Biochemist: The target is ferredoxin from Frigidibacter: MEKATLTFTDVATTVTVPAGTRIIEMSEKVGSGITYGCREGECGTCLTHVIEGAENLSEPSVLELRVLAENMAGRKDRLACQCRILGGAAKVRPG

The starting binder is a nanobody: QVQLQESGGGLVQAGGSLRLSCKASGIAIRYYDVTWYRQAPGKERELVALISSGGDTYTVDSVKGRFTISRDNVQNTVYLEMNNLKPEDTAVYYCNAENYAKFLAYWGQGTQVTVSS

Computed backbone of the complex, before any changes:
């Protein structure tokens, strides 16, 4: 089973998760300020700033790209409800 | 040495057509997600259309059916075909290219589109 390491810097918490885990799946459990309440890719409430490890994250689909562009988000931002860690390590914080 | 250069803007009467080009140099555009934005005076910049590196496209409802985004990897260029132009389409149009995995982003300088009534 492939594993990945995800760090939420706003709460100084690092977790080991299965590869393919969406960032939102863990943010609630660790008490991160990365919120949810949006449908998959429908709003910017789960906007997440990627500090490190962007190469270990899933490529954004056109749905995610649309929402990011609508929120004027840049290349360092992802939607926690759409974005999966595929392996390795990544560090994120609320957008 | 990376540049995105927009061209194809100008003055056109309502109902007319223009094709904007975003020509890339220093990068291979096929690996980038490319977005056209526009900004009218006194308004916020807004999304118009995008094409993912995988070739999927999206256009906003206000221009759907009138604007088409496409990519030519041989010419290293992304196009925005604008048909049935309206005065409210008047704006500076910008292209943006993003590679999320590599943290790379580039912007063009913009091209003016003016639609007279």
């Amino acid at each position: 089973m492939e594993k990945a390491t995800l760090t939420f810097t706003d709460v100084a918490t690092t977790v080991t998760v299965p590869a393919g885990t969406r960032i939102i799946e863990m943010s609630e459990k660790v008490g991160s300020g990365i919120t949810y309440g949006c449908r998959e890719g429908e709003c910017g409430t789960c906007l997440t700033h990627v500090i490190e490890g962007a190469e270990n994250l899933s490529e954004p689909s056109v749905l995610e790209l649309r929402v990011l562009a609508e929120n004027m988000a840049g290349r360092k931002d992802r939607l926690a409800c759409q974005c999966r860690i595929l392996g390795g390590a990544a560090k994120v914080r609320p957008g | 040495q990376v540049q995105l250069q927009e061209s194809g803007g100008g003055l056109v009467q309502a109902g007319g057509s223009l094709r904007l080009s975003c020509k890339a140099s220093g990068i291979a555009i096929r690996y980038y997600d490319v977005t056209w934005y526009r900004q009218a005076p006194g308004k916020e910049r807004e999304l118009v259309a995008l094409i993912s590196s995988g070739g999927d496209t999206y256009t906003v409802d206000s221009v759907k059916g009138r604007f088409t985004i496409s990519r030519d990897n041989v010419q290293n260029t992304v196009y925005l075909e604008m048909n049935n132009l309206k005065p409210e389409d008047t704006a500076v149009y910008y292209c943006n290219a993003e590679n999320y995995a590599k943290f790379l982003a580039y912007w063009g300088q913009g091209t003016q589109v003016t639609v007279s009534s």

Structural biologist: Every structure and binding outcome here is a computed prediction, and none is an experimental measurement.

Biochemist: Numbering sequentially along each chain, take Tyr100→His in the binder's CDR3. If built, would it bind better than the starting design?

Structural biologist: Probably not; they're predicted to be about even, so the starting design remains our template, the best so far. Tyrosine lies against the target's Pro60, Leu65, Leu68, Arg75 and Arg78. Histidine keeps only Pro60 and Arg75, and binder Glu98 loses a hydrogen bond. New contacts from binder Leu50 and Phe103 may compensate.

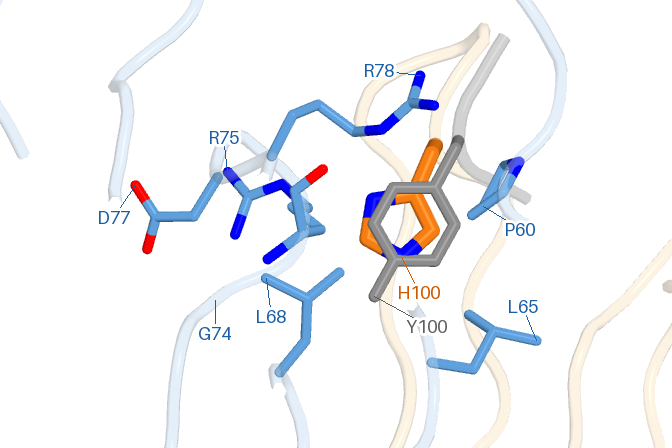
Tyr100→His, with the old side chain gray, the new one orange and target residues including Pro60, Leu65 and Arg75 blue. The close-ups each come from a single predicted structure, whose polar contacts are dashed; the text counts only contacts that most of the models share.

Biochemist: Does Ala101→Tyr, next door, improve binding?

Structural biologist: No, it's a large predicted regression. Alanine only grazes the target's Ala54 and Glu55, and with tyrosine the binder has no reliable placement. A bulky ring may not fit there.

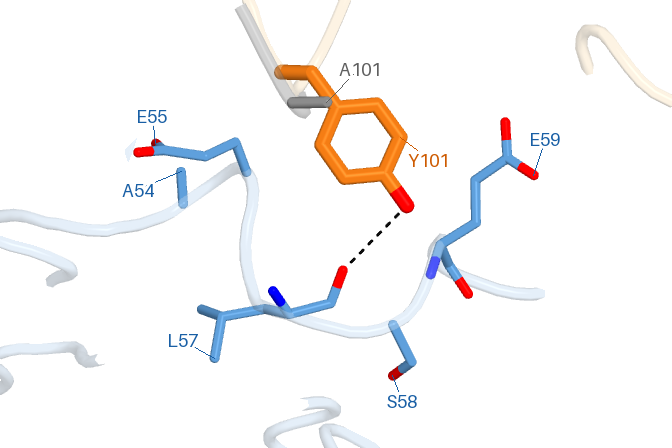
Ala101→Tyr beside target residues Ala54, Glu55 and Glu59.

Biochemist: Does Asp33→Lys, in CDR1, leave affinity intact?

Structural biologist: No, predicted affinity drops. Aspartate rests against the target's Leu65. The lysine variant gives no dependable complex to inspect, but a long, charged side chain may sit poorly beside that leucine.

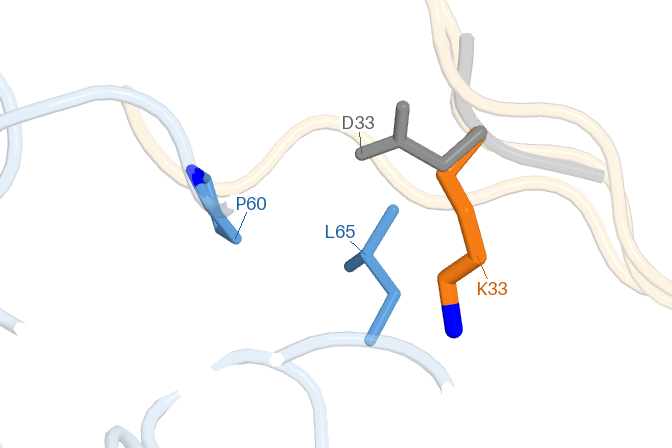
Asp33→Lys with the target's Pro60 and Leu65.

Biochemist: How does affinity change with Phe103→Met in CDR3?

Structural biologist: Predicted affinity rises, and this becomes the template. Methionine gives up the target's Val50 but keeps Ala54, Lys76 and the backbone hydrogen bond to Arg75. Binder Glu98 and Tyr100 now reach target Gly74, so perhaps the flexible side chain lets the loop settle more comfortably than a rigid ring does.

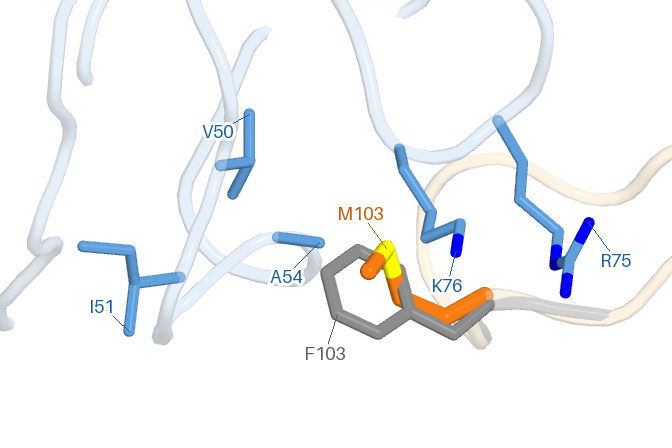
Phe103→Met among target residues Val50, Ala54, Arg75 and Lys76.

Biochemist: Is binding impaired by Tyr58→Gly in CDR2?

Structural biologist: Yes, severely, in the prediction. Tyrosine leans on Arg66 in a target helix, and with glycine no convincing complex emerges. Removing the ring takes away that packing surface and may also loosen the binder's backbone.

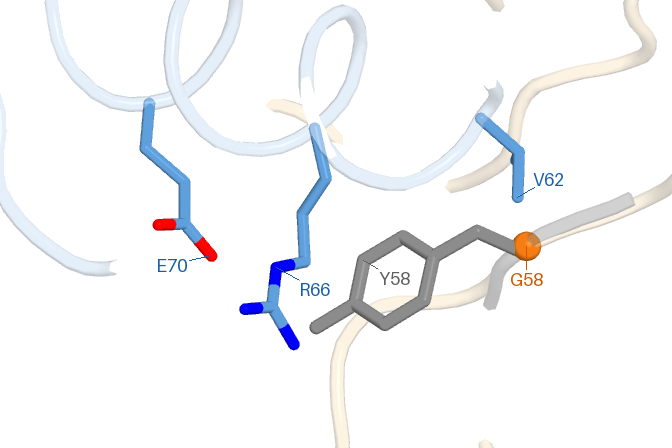
Tyr58→Gly laid onto the template's pose, with target residues Val62, Arg66 and Glu70.

Biochemist: Would a variant with Leu50→Met, also in CDR2, beat the template?

Structural biologist: Probably not; it's expected to fall far short. Leucine touches Leu65 and Arg66 on the same target helix, while the methionine variant can't be placed with confidence. Both are hydrophobic, which suggests that leucine's branched shape matters.

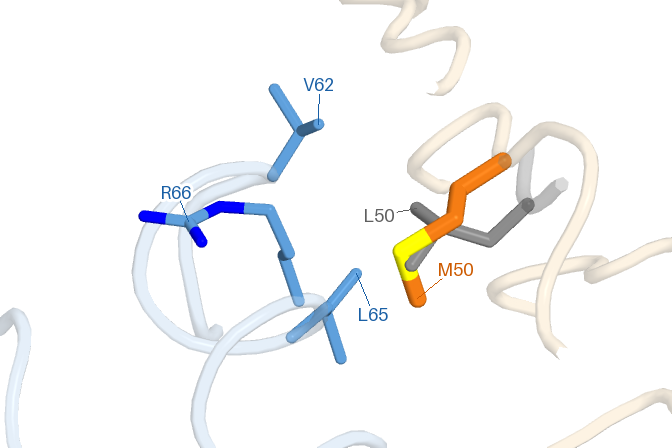
Leu50→Met near the target's Val62, Leu65 and Arg66.

Biochemist: Is Ser53→Thr, in the same loop, an improvement?

Structural biologist: No, predicted binding is about the same, and the template keeps serine. Neither residue makes a steady target contact in this round, so the extra methyl group seems to have little to act on.

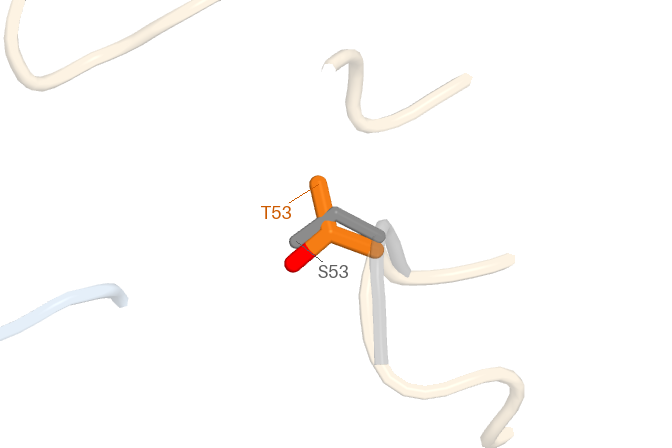
Ser53→Thr, with no target residue close enough to be drawn.

Biochemist: Does affinity stay intact with Ala101→Phe?

Structural biologist: No, it's predicted to drop sharply. In the current template, alanine's backbone hydrogen-bonds to the backbone of target Glu55. Phenylalanine leaves the binding arrangement uncertain, as tyrosine does, which points to the ring as the trouble rather than tyrosine's hydroxyl.

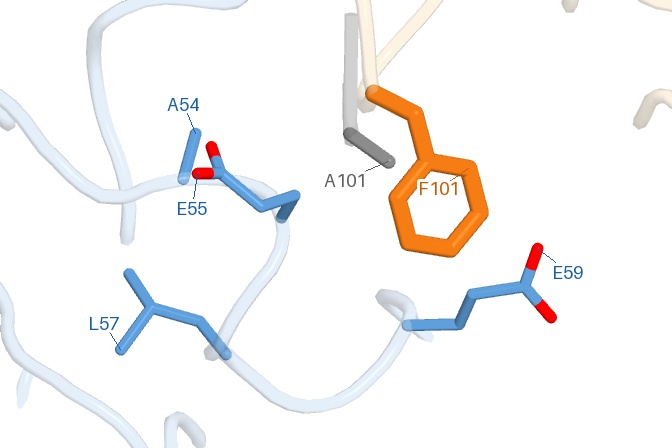
Ala101→Phe with target residues Ala54, Glu55, Leu57 and Glu59.

Biochemist: What happens to affinity with Tyr100→Gln?

Structural biologist: Predicted affinity falls steeply. Tyrosine covers a broad target patch including Pro60, Leu65, Leu68 and Arg78, and glutamine yields no trustworthy pose. Since histidine is tolerated in the starting design, a flat aromatic ring may be what this patch needs.

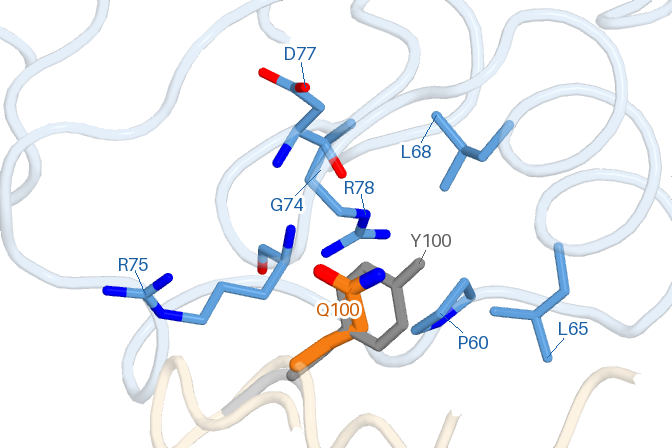
Tyr100→Gln amid the target's Pro60, Leu65, Leu68, Arg75 and Arg78.

Biochemist: Does Leu104→Met, in CDR3, impair binding?

Structural biologist: Yes, modelled binding is weaker. Either side chain merely brushes the target's Arg75, so the contacts don't explain the loss.

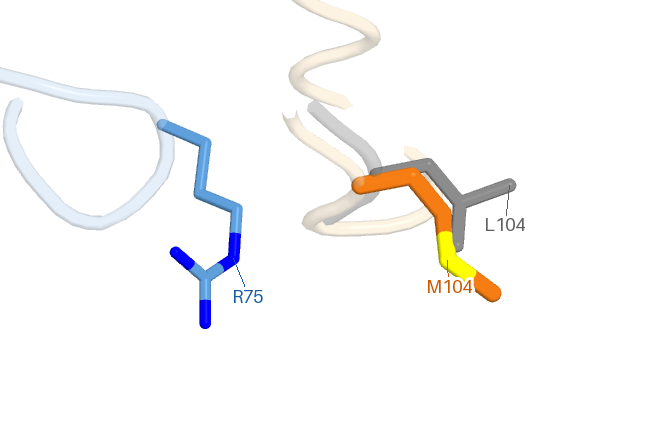
Leu104→Met next to target Arg75.

Biochemist: Suppose the neighboring swap, Ala105→Gln, were built. Would it outdo the template?

Structural biologist: Probably not; it's predicted to fall short. Glutamine meets the target's Arg75 just as alanine does, but binder Tyr100 loses touch with target Gly74. The longer side chain may nudge the loop without adding anything useful.

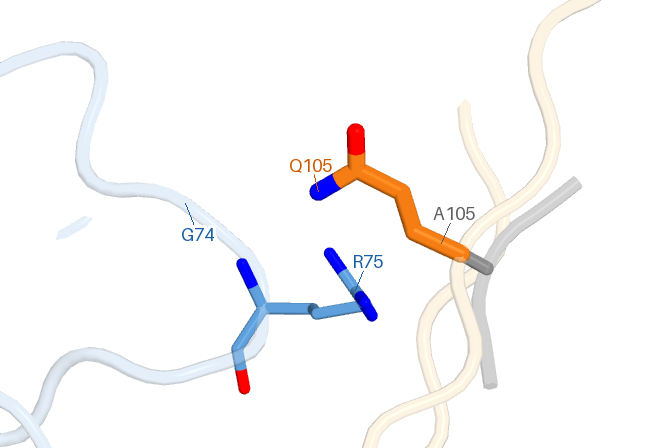
Ala105→Gln with the target's Gly74 and Arg75.

Biochemist: Does Asp33→Lys improve binding now that the template carries Met103?

Structural biologist: No, here the predicted regression is large. Aspartate touches target Leu65 and sits near the like charge of target Glu59, so a positive residue might seem attractive. Yet the lysine variant again finds no reliable pose. Its length may outweigh any benefit from its charge.

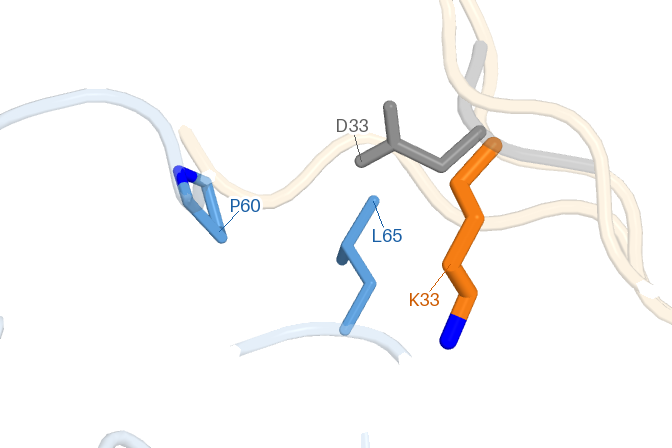
Asp33→Lys alongside target residues Pro60 and Leu65.

Biochemist: Does Met103→Glu leave affinity intact?

Structural biologist: No, computed affinity drops. Glutamate retains the target's Ala54 and the backbone hydrogen bond to Arg75, but loses Lys76 despite their opposite charges. Binder Glu98 and Tyr100 also let go of target Gly74. This spot appears to prefer nonpolar packing to a charge.

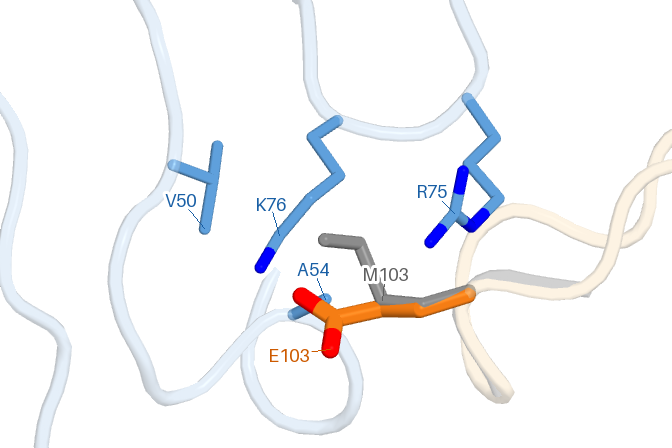
Met103→Glu with target residues Val50, Ala54, Arg75 and Lys76.

Biochemist: Describe the change in affinity with Asp33→Ser.

Structural biologist: Predicted affinity rises, and Ser33 joins Met103 in the template. Serine keeps the contact with target Leu65 and no longer holds a negative charge near target Glu59. The likely gain is relief from repulsion without added bulk.

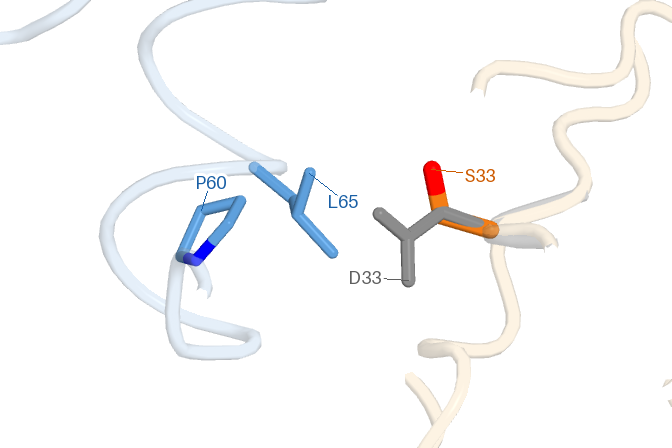
Asp33→Ser beside the target's Pro60 and Leu65.

Biochemist: Is binding impaired by Tyr100→Val?

Structural biologist: Yes, the prediction is much worse. Tyrosine's wide contact with the target, from Pro60 and Leu65 across to Arg78, gives way to an uncertain pose. Being hydrophobic is apparently not enough: valine probably lacks a ring's reach and flat face.

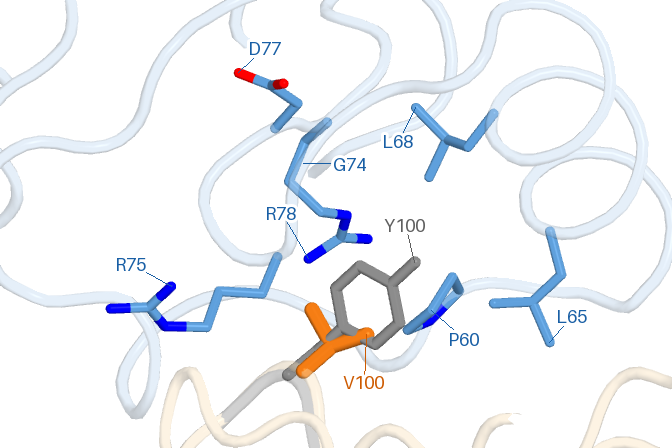
Tyr100→Val among target residues Pro60, Leu65, Leu68 and Arg78.

Biochemist: If Ala105→Glu were made, would it beat the template?

Structural biologist: Probably not; it's expected to bind less well. Glutamate keeps alanine's contact with target Arg75 and adds a salt bridge to it, but binder Tyr100 loses target Gly74, as with glutamine. The charge pair may not repay the cost of fitting in a larger side chain and stripping away its water.

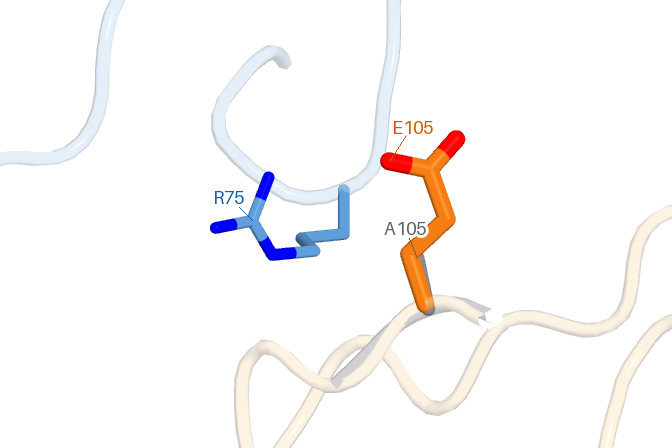
Ala105→Glu with target Arg75.

Biochemist: Does Glu98→Ile, in CDR3, represent an improvement?

Structural biologist: Yes, a predicted improvement, and Ile98 enters the template. Glutamate touches the target's Gly74 and Arg75 and hydrogen-bonds to the latter's backbone; isoleucine simply rests against Arg75. Binder Met103 gains target Val50, while binder Leu50 loses target Arg66 and binder Tyr100 loses target Gly74 and Arg75. Those contacts alone don't explain the gain. Possibly a nonpolar side chain is cheaper to bury against arginine's hydrocarbon stem.

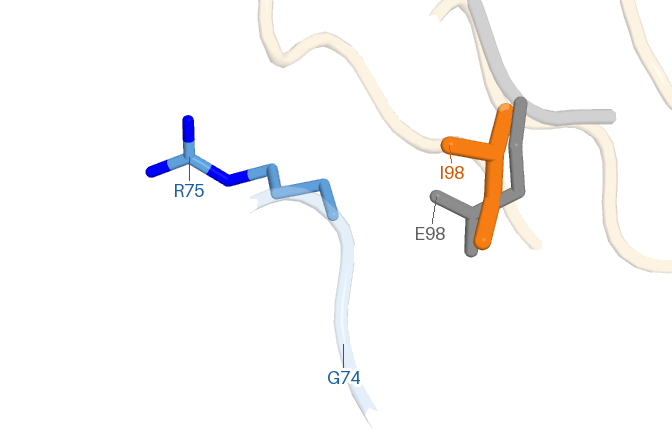
Glu98→Ile near the target's Gly74 and Arg75.

Biochemist: Does Ala101→Lys leave affinity intact?

Structural biologist: Yes, predicted affinity is about level, so alanine stays. Lysine preserves the backbone hydrogen bond and packing with target Glu55 and also reaches target Glu59, to no clear benefit. Its flexible chain may find room where the rigid rings, in earlier templates, apparently cannot.

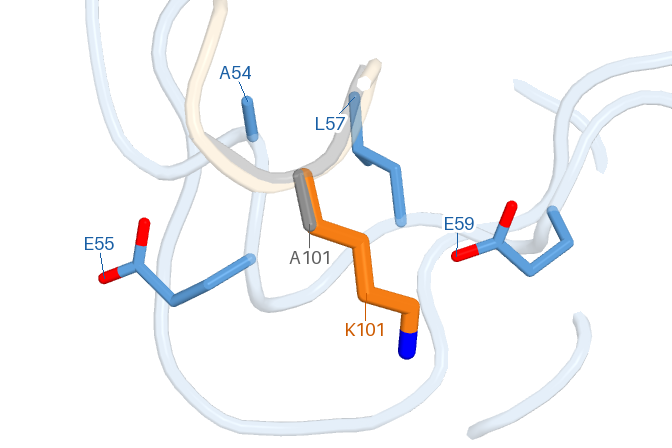
Ala101→Lys beside target residues Ala54, Glu55 and Glu59.

Biochemist: How does affinity respond to Ser33→Trp?

Structural biologist: Predicted affinity falls a long way. Serine touches only the target's Leu65, and tryptophan adds Glu59 and Pro60. However, binder Ser53 loses the hydrogen bond it makes to target Glu59 in this template. The large ring probably crowds the site, in keeping with lysine's poor showing.

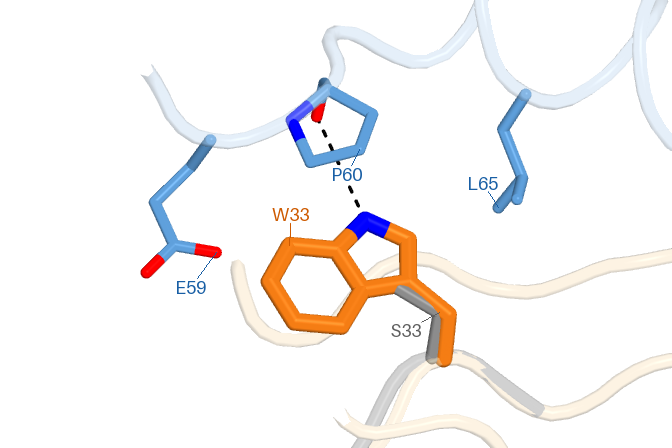
Ser33→Trp with the target's Glu59, Pro60 and Leu65.

Biochemist: Which design comes out best overall?

Structural biologist: The one with Asp33→Ser + Glu98→Ile + Phe103→Met. It has a confidently modelled interface and is predicted to bind far better than the start.

Its sequence is: QVQLQESGGGLVQAGGSLRLSCKASGIAIRYYSVTWYRQAPGKERELVALISSGGDTYTVDSVKGRFTISRDNVQNTVYLEMNNLKPEDTAVYYCNAINYAKMLAYWGQGTQVTVSS

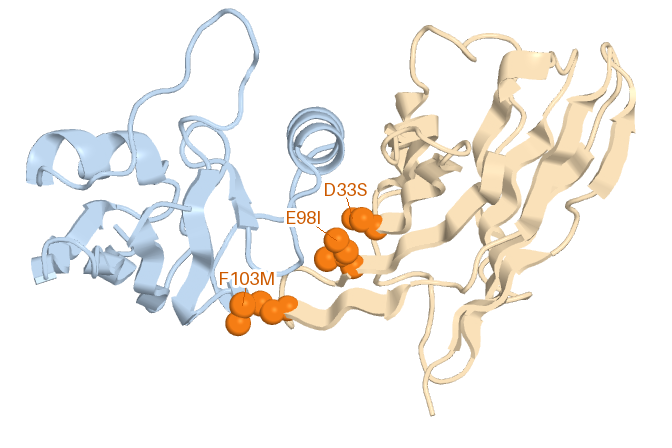
The whole final complex, with the target pale blue, the binder pale orange and the side chains that differ from the start as orange spheres.

Biochemist: So what does this target want from a binder?

Structural biologist: The predictions favor a largely nonpolar CDR3 built around an aromatic ring at binder position 100, covering the target's Pro60, Leu65, Leu68 and Arg78. They favor isoleucine at 98 against target Arg75, flexible methionine at 103 against target Val50, Ala54 and Lys76, leucine at 104 and a small alanine at 105. Backbone hydrogen bonds tie binder 101 to target Glu55 and binder 103 to target Arg75.

Outside that loop, they favor keeping binder Leu50 and Tyr58 against the target helix at Leu65 and Arg66, and a small, neutral residue at binder 33. The binder's framework residues Tyr37, Arg45 and Leu47 cover target Ala69 and Met72, though no swap tests them.

On the binder, the predictions argue against bulk or charge at 33, glutamine or valine at 100, aromatic rings at 101, an acid at 103 and longer polar side chains at 105. Fit appears to matter more here than an extra contact or an inviting charge pair.